Client: The target is an RNA-binding protein from Thermoprotei: MSEPVIIRIGKKGITNSLLNELKEVLKKRKIVKVKLLRNFRETYEIDRWKVADLLSKKLGAKVVEIRGFTIILRQTKERVSTPLKDRNRKFQQ

The starting nanobody, numbered sequentially along its chain, is: QVQLQESGGGSVQAGGSLRLSCVASGSSLSEYTVDWYRQAPGKQRELVAGITDNGRANYGDFVKGRFTISRDNAKNTVYLQMDSLKPEDTAVYYCAAIKADDYGDDYTYWGHGTQVTVSS

Computed backbone of the complex, before any changes:
Amino acid sequence: MSEPVIIRIGKKGITNSLLNELKEVLKKRKIVKVKLLRNFRETYEIDRWKVADLLSKKLGAKVVEIRGFTIILRQTKERVSTPLKDRNRKFQQ
Amino acid sequence: QVQLQESGGGSVQAGGSLRLSCVASGSSLSEYTVDWYRQAPGKQRELVAGITDNGRANYGDFVKGRFTISRDNAKNTVYLQMDSLKPEDTAVYYCAAIKADDYGDDYTYWGHGTQVTVSS
Repeated sequence: MSEPVIIRIGKKGITNSLLNELKEVLKKRKIVKVKLLRNFRETYEIDRWKVADLLSKKLGAKVVEIRGFTIILRQTKERVSTPLKDRNRKFQQ
Repeated sequence: QVQLQESGGGSVQAGGSLRLSCVASGSSLSEYTVDWYRQAPGKQRELVAGITDNGRANYGDFVKGRFTISRDNAKNTVYLQMDSLKPEDTAVYYCAAIKADDYGDDYTYWGHGTQVTVSS
């Protein structure tokens, strides 16, 4: 069994390129470890819960764990979709 | 290299308060982020609060305004003040000291835990 892929977030922050890379890893591997580098944490003044929530929503992934400055994400069983868009999905007509 | 010991746990009635302490020996906590985690029986351990080496405090939404983390580097101690306690806060509470390098590799040291029990 191979180790989960590790993606690091640095001073460039959470870019569309990073999100696309994370989506591809989750699609192929189902799980990813995201490490928050010091220069990211200091540059953006964001906390670990807020980063985890942002990534979860942007990727449609479940946060498995926040340990230190590592966030573990897993692909959900459902297709990646925006839960908010699906809230008003149907009125059963 | 860092050894952590929690204290201040115990039993209280709902609405009560406790102050947890995390005392370090072996090395100074001044360069570390210190986190508090908790684990209830049958549940996954969860991050409760953290305070960075420069003093920035952050909290999980589930402790919303009830818990306050602080550090006293002169005493090599981090505190978790827990007010308005609820039975749902019942858990073993652990402190952890974390020093990430520039590449995101974490060095994590854990305390042994202290039991907090909140009765109705």

Consultant: All structures and binding effects here are computed estimates that only experiments could confirm.

Client: How does Thr33Ile + Gly50Gln + Asn58His + Ile98Ala stack up against the starting binder?

Consultant: Far behind it in predicted binding. Originally, CDR1's Thr33 and CDR3's Ile98 rest against target Phe69, while CDR2's Gly50 and Asn58 lie by target Trp49. No reliable pose emerges for the variant, so no single edit can be blamed.

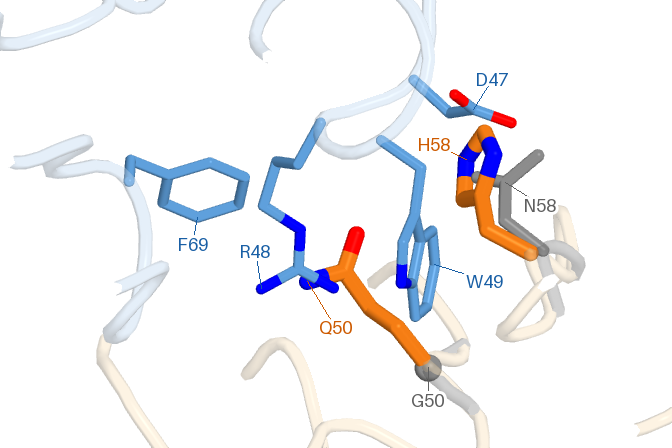
Asn58His and Gly50Gln are overlaid on the earlier pose near target Arg48 and Trp49, with old side chains gray, new ones orange and target residues blue. In every panel, a dashed line is a polar contact in that particular model; the text follows the consensus of the predictions, so the two can differ.

Client: Gain, loss or no change from Ala100Phe?

Consultant: No predicted change. In CDR3, alanine only brushes target Arg38, Arg41 and Phe69, whereas the ring presses against these and Lys35. Binder Asp106 gains a salt bridge to target Lys35 but loses its hydrogen bond to the Phe69 backbone.

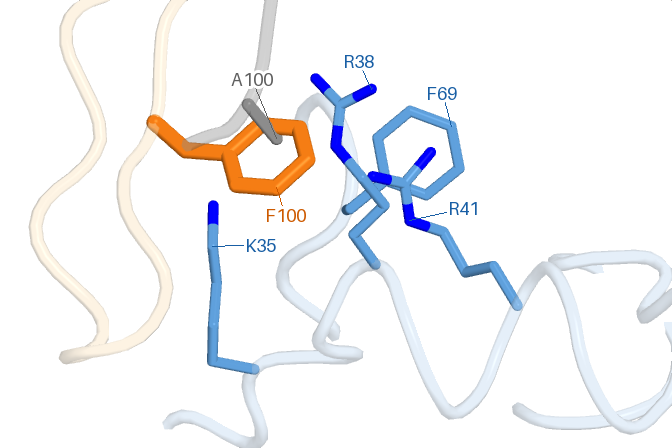
Ala100Phe is shown with target Lys35, Arg38, Arg41 and Phe69.

Client: Is Ala100Leu likely to hurt the interaction?

Consultant: No, it probably stays the same. Leucine settles against target Phe69, but binder Asp105 and Asp106 lose their links to target Lys35 and the Phe69 backbone, respectively. Those losses may offset the added hydrophobic contact.

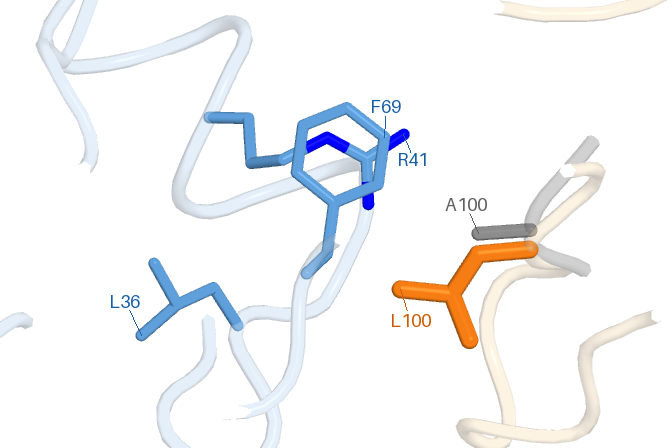
Ala100Leu is shown with target Leu36, Arg41 and Phe69.

Client: How does binding shift, if at all, with Tyr103Asp?

Consultant: It isn't predicted to shift. This CDR3 position gives up a backbone hydrogen bond to target Arg8, and the aspartate just grazes target Leu37. The tyrosine seems dispensable.

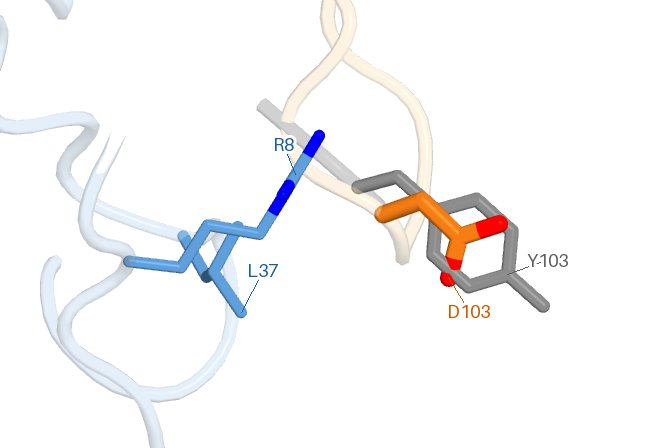
Tyr103Asp is shown with target Arg8 and Leu37.

Client: Does Asp102Gln favor or disfavor binding?

Consultant: Neither, by prediction. The CDR3 aspartate only skims target Leu37 and Arg38, and glutamine makes no lasting contact, so there is apparently little to lose.

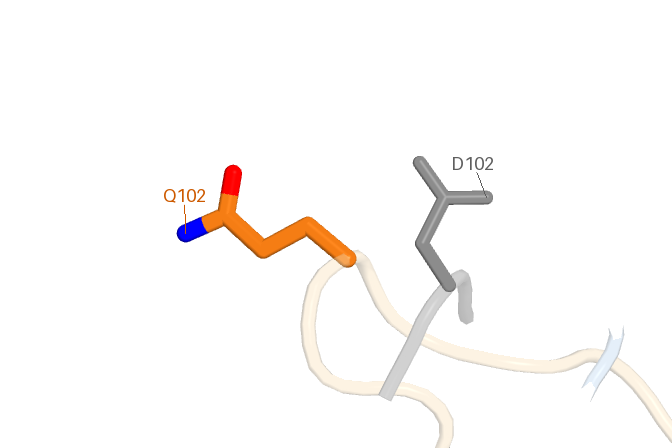
Asp102Gln is shown with the old binder overlaid on the new pose and no target residue close enough to draw.

Client: Is Asn58Ser a poorer binder than the incumbent?

Consultant: No, it is predicted to bind better and becomes the incumbent. Asparagine lies against target Trp49, while the smaller serine sits lightly beside Arg48 and Trp49. Binder Arg45 gains a salt bridge to target Glu65, but that also appears with Ala100Phe and Tyr103Asp without benefit, so the contacts don't fully explain the gain.

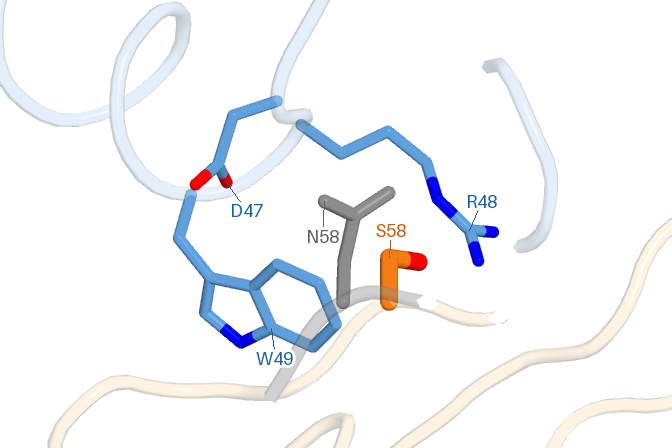
Asn58Ser is shown with target Asp47, Arg48 and Trp49.

Client: How does Asp105Glu compare with the incumbent?

Consultant: Roughly level in predicted binding. Either acid at this CDR3 position forms salt bridges with target Arg8 and Lys35, whose flexible side chains presumably accommodate the extra length.

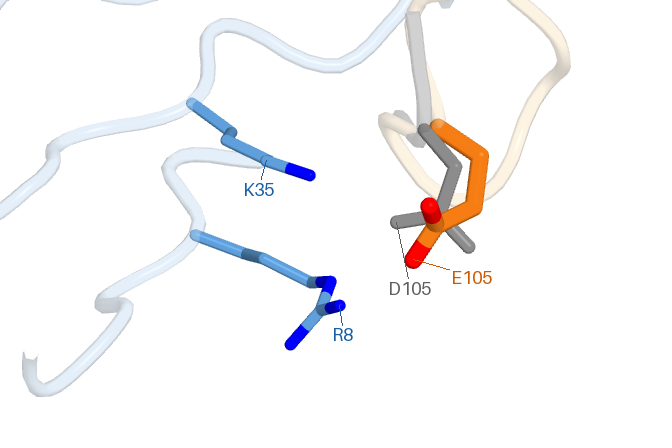
Asp105Glu is shown with target Arg8 and Lys35.

Client: Gain, loss or no change from Thr33Val + Ser58Met + Tyr59Trp + Gly104Trp?

Consultant: No computed change. Valine keeps threonine's contact with target Phe69. Methionine leans on target Trp49 more than serine does, while CDR2 position 59 still only brushes it. CDR3 position 104 keeps its hydrogen bond to target Lys35, which uses the binder's backbone and so can survive a side-chain swap.

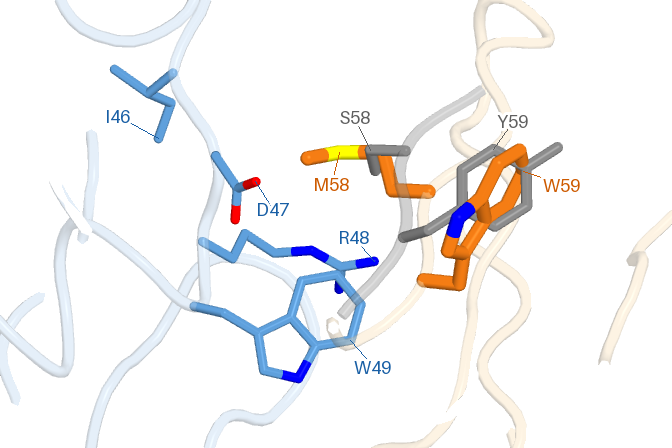
Ser58Met and Tyr59Trp are shown with target Ile46, Asp47, Arg48 and Trp49.

Client: Is Asp53Lys + Arg56Met + Ser58Pro + Asp106Gly likely to hurt?

Consultant: Yes, the predicted loss is large. In CDR2, Lys53 brings a positive charge near target Arg38, Met56 loses arginine's faint contacts, and Pro58 meets target Asp47 and Trp49. In CDR3, Gly106 gives up hydrogen bonds to target Thr70 and the Phe69 backbone, and binder Gly104 lets go of target Lys35. Repulsion and lost hydrogen bonds are plausible causes, though no edit is isolated.

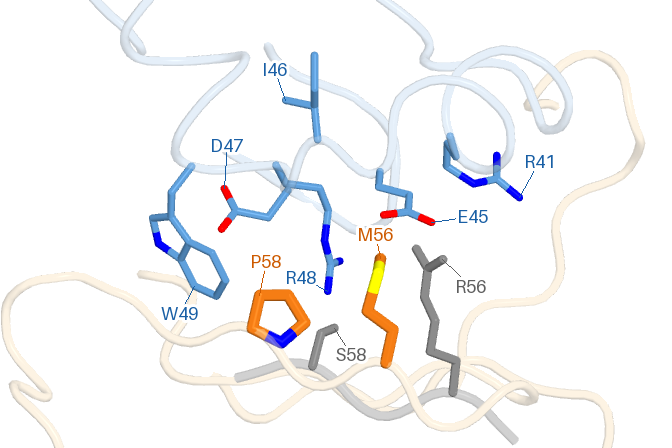
Ser58Pro and Arg56Met are shown with target Arg41, Glu45, Asp47 and Trp49.

Client: How does binding shift with Thr33Tyr + Asp35Gly + Tyr59Phe + Asp106Ser?

Consultant: Sharply downward in the prediction, with no dependable pose. The edits remove the acid pairing CDR1's Asp35 with target Arg48, replace the hydrogen-bonding Asp106, add bulk beside target Phe69 and trim a hydroxyl near target Trp49. Losing the acids may matter most, but the effects can't be separated.

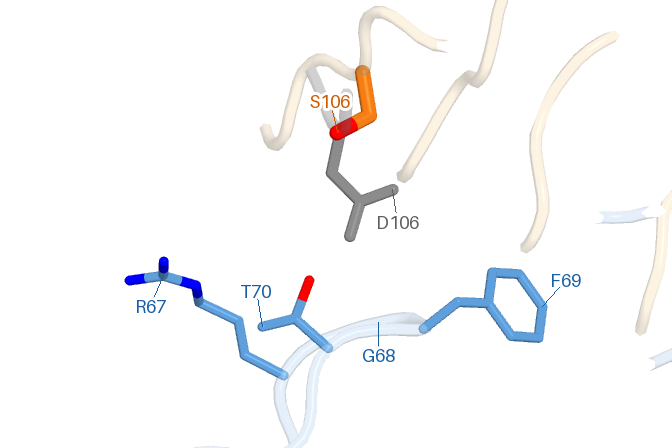
Asp106Ser is overlaid on the earlier pose with target Arg67, Gly68, Phe69 and Thr70.

Client: Does Gly50Trp favor or disfavor binding?

Consultant: It strongly disfavors predicted binding. Glycine hardly reaches target Arg48, while tryptophan pushes against Asp47, Arg48 and Trp49. In the binder's framework, Leu47 loses its packing with target Arg48 and its backbone hydrogen bond to Trp49, and Tyr37 comes off target Arg67. The bulk probably props the surfaces apart, which would also fit the earlier design containing Gly50Gln.

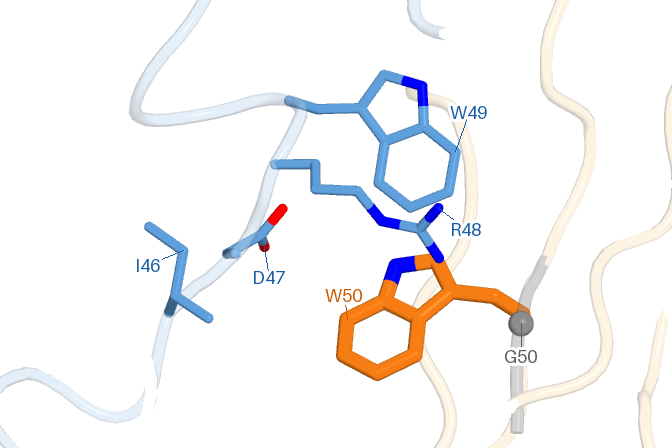
Gly50Trp is shown with target Ile46, Asp47, Arg48 and Trp49.

Client: Is Thr108Ile a poorer binder than the incumbent?

Consultant: No, it is predicted to be better and is carried forward alongside Ser58. This CDR3 threonine has no stable contact, but isoleucine lies against target Arg67, and binder Ile98 and Asp106 gain packing with target Phe69. Arginine's hydrocarbon stem likely suits a nonpolar partner.

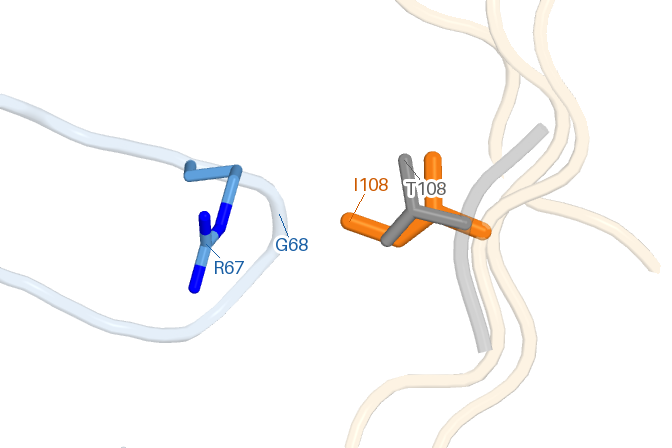
Thr108Ile is shown with target Arg67 and Gly68.

Client: How does Asp105Glu stack up on this incumbent?

Consultant: Roughly level again in the prediction. The salt bridges to target Arg8 and Lys35 persist, and the longer acid adds no evident advantage.

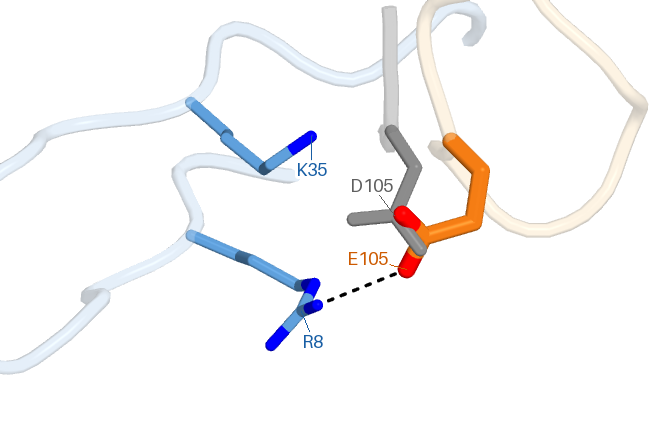
Asp105Glu is shown in the Ile108 background with target Arg8 and Lys35.

Client: Gain, loss or no change from Tyr103Ser?

Consultant: No change is expected. Serine keeps the backbone hydrogen bond to target Arg8, again suggesting that the ring contributes little.

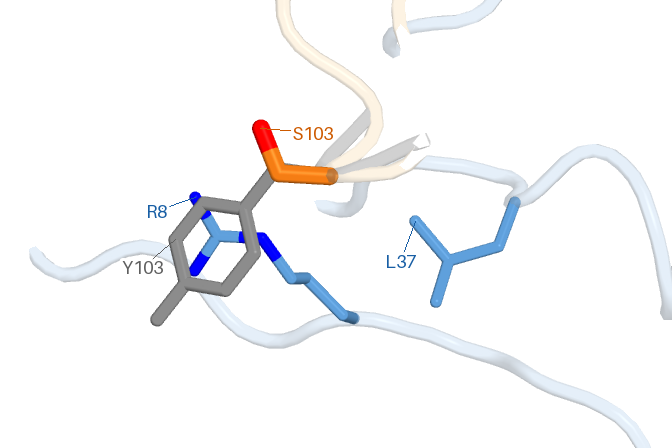
Tyr103Ser is shown with target Arg8 and Leu37.

Client: Is Glu31Lys + Lys99Leu + Ala100Pro + Tyr103Ser likely to hurt?

Consultant: No, it is predicted to help, and the incumbent takes all four edits. Positions 31 in CDR1 and 99 in CDR3 make no sustained contact before or after. Pro100 nestles against target Arg41 and Phe69, where alanine only skims Arg41, and Ser103 now just grazes target Arg8.

The backbones of binder Asp101 and Asp102 gain hydrogen bonds to target Lys35 and Arg8, respectively, while binder Asp105 loses its salt bridges. Proline may steady a different loop shape, but only Tyr103Ser has a result on its own, and that is neutral, so the credit stays with the combination.

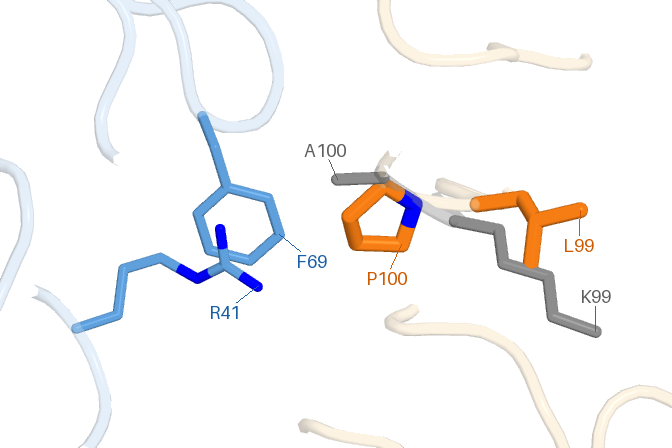
Ala100Pro and Lys99Leu are shown with target Arg41 and Phe69.

Client: How does binding shift with Asp105Leu?

Consultant: It doesn't, by prediction. Both side chains merely brush target Ile6 and Lys35. With its salt bridges already gone, the acid seems unnecessary.

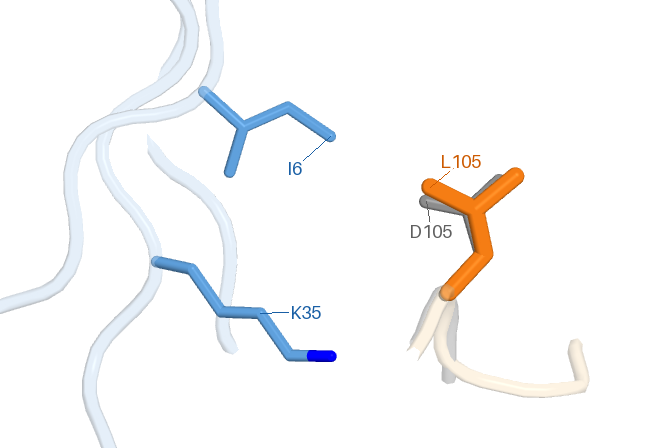
Asp105Leu is shown with target Ile6 and Lys35.

Client: Does Ile108Arg favor or disfavor binding?

Consultant: It disfavors predicted binding, so isoleucine stays. Arginine still rests against target Arg67, but brings like charges together. That repulsion probably outweighs a salt bridge gained between binder Asp53 and target Arg38.

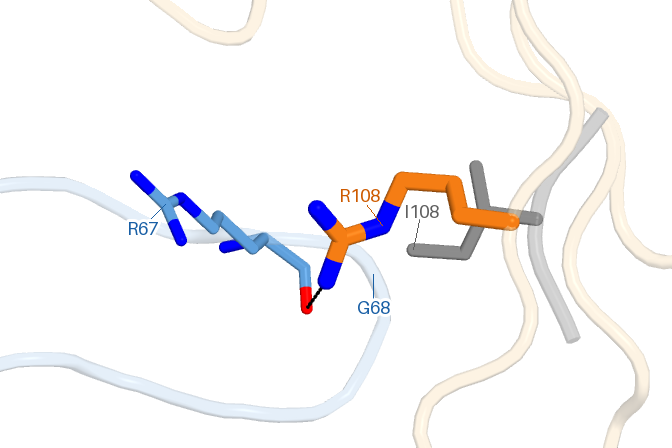
Ile108Arg is shown with target Arg67 and Gly68.

Client: Which design is best overall?

Consultant: The one carrying Glu31Lys + Asn58Ser + Lys99Leu + Ala100Pro + Tyr103Ser + Thr108Ile, predicted to bind far better than the start, with a confidently modelled interface: QVQLQESGGGSVQAGGSLRLSCVASGSSLSKYTVDWYRQAPGKQRELVAGITDNGRASYGDFVKGRFTISRDNAKNTVYLQMDSLKPEDTAVYYCAAILPDDSGDDYIYWGHGTQVTVSS

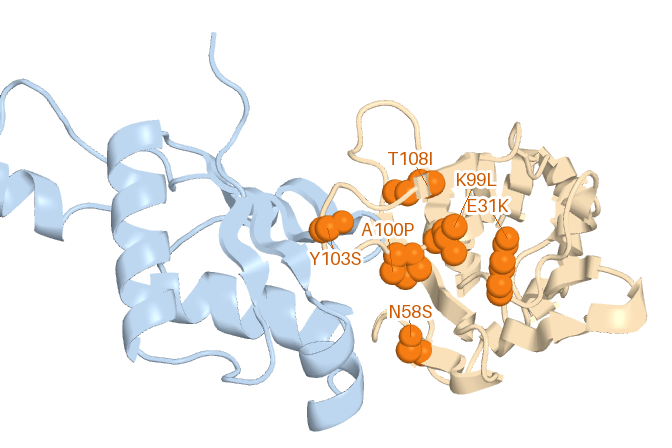
The final complex has the target in pale blue, the binder in pale orange and the side chains that differ from the start as orange spheres.

Client: What does this target want from a binder?

Consultant: The predictions favor nonpolar packing around target Phe69 and Arg67, supplied by binder Thr33, Tyr37, Ile98, Pro100 and Ile108. They also favor a close framework fit, with binder Leu47 against target Arg48, Trp49 and Ile66, glycine at 50 leaving room, and serine over asparagine at 58.

The best model pairs binder Asp35 with target Arg48, Asp106 with target Lys35, and Arg45 with target Glu65, though no single edit tests these pairs. CDR3 holds target Arg8 and Lys35 largely through its backbone, and the substitutions tried singly at 102, 103 and 105 make little difference.

The predictions argue against bulk at 50, positive charge facing target Arg67 and, less certainly, positive charge facing target Arg38 or removing Asp35 or Asp106. Extra contact alone is not enough: it seems to help only when the surrounding interactions survive.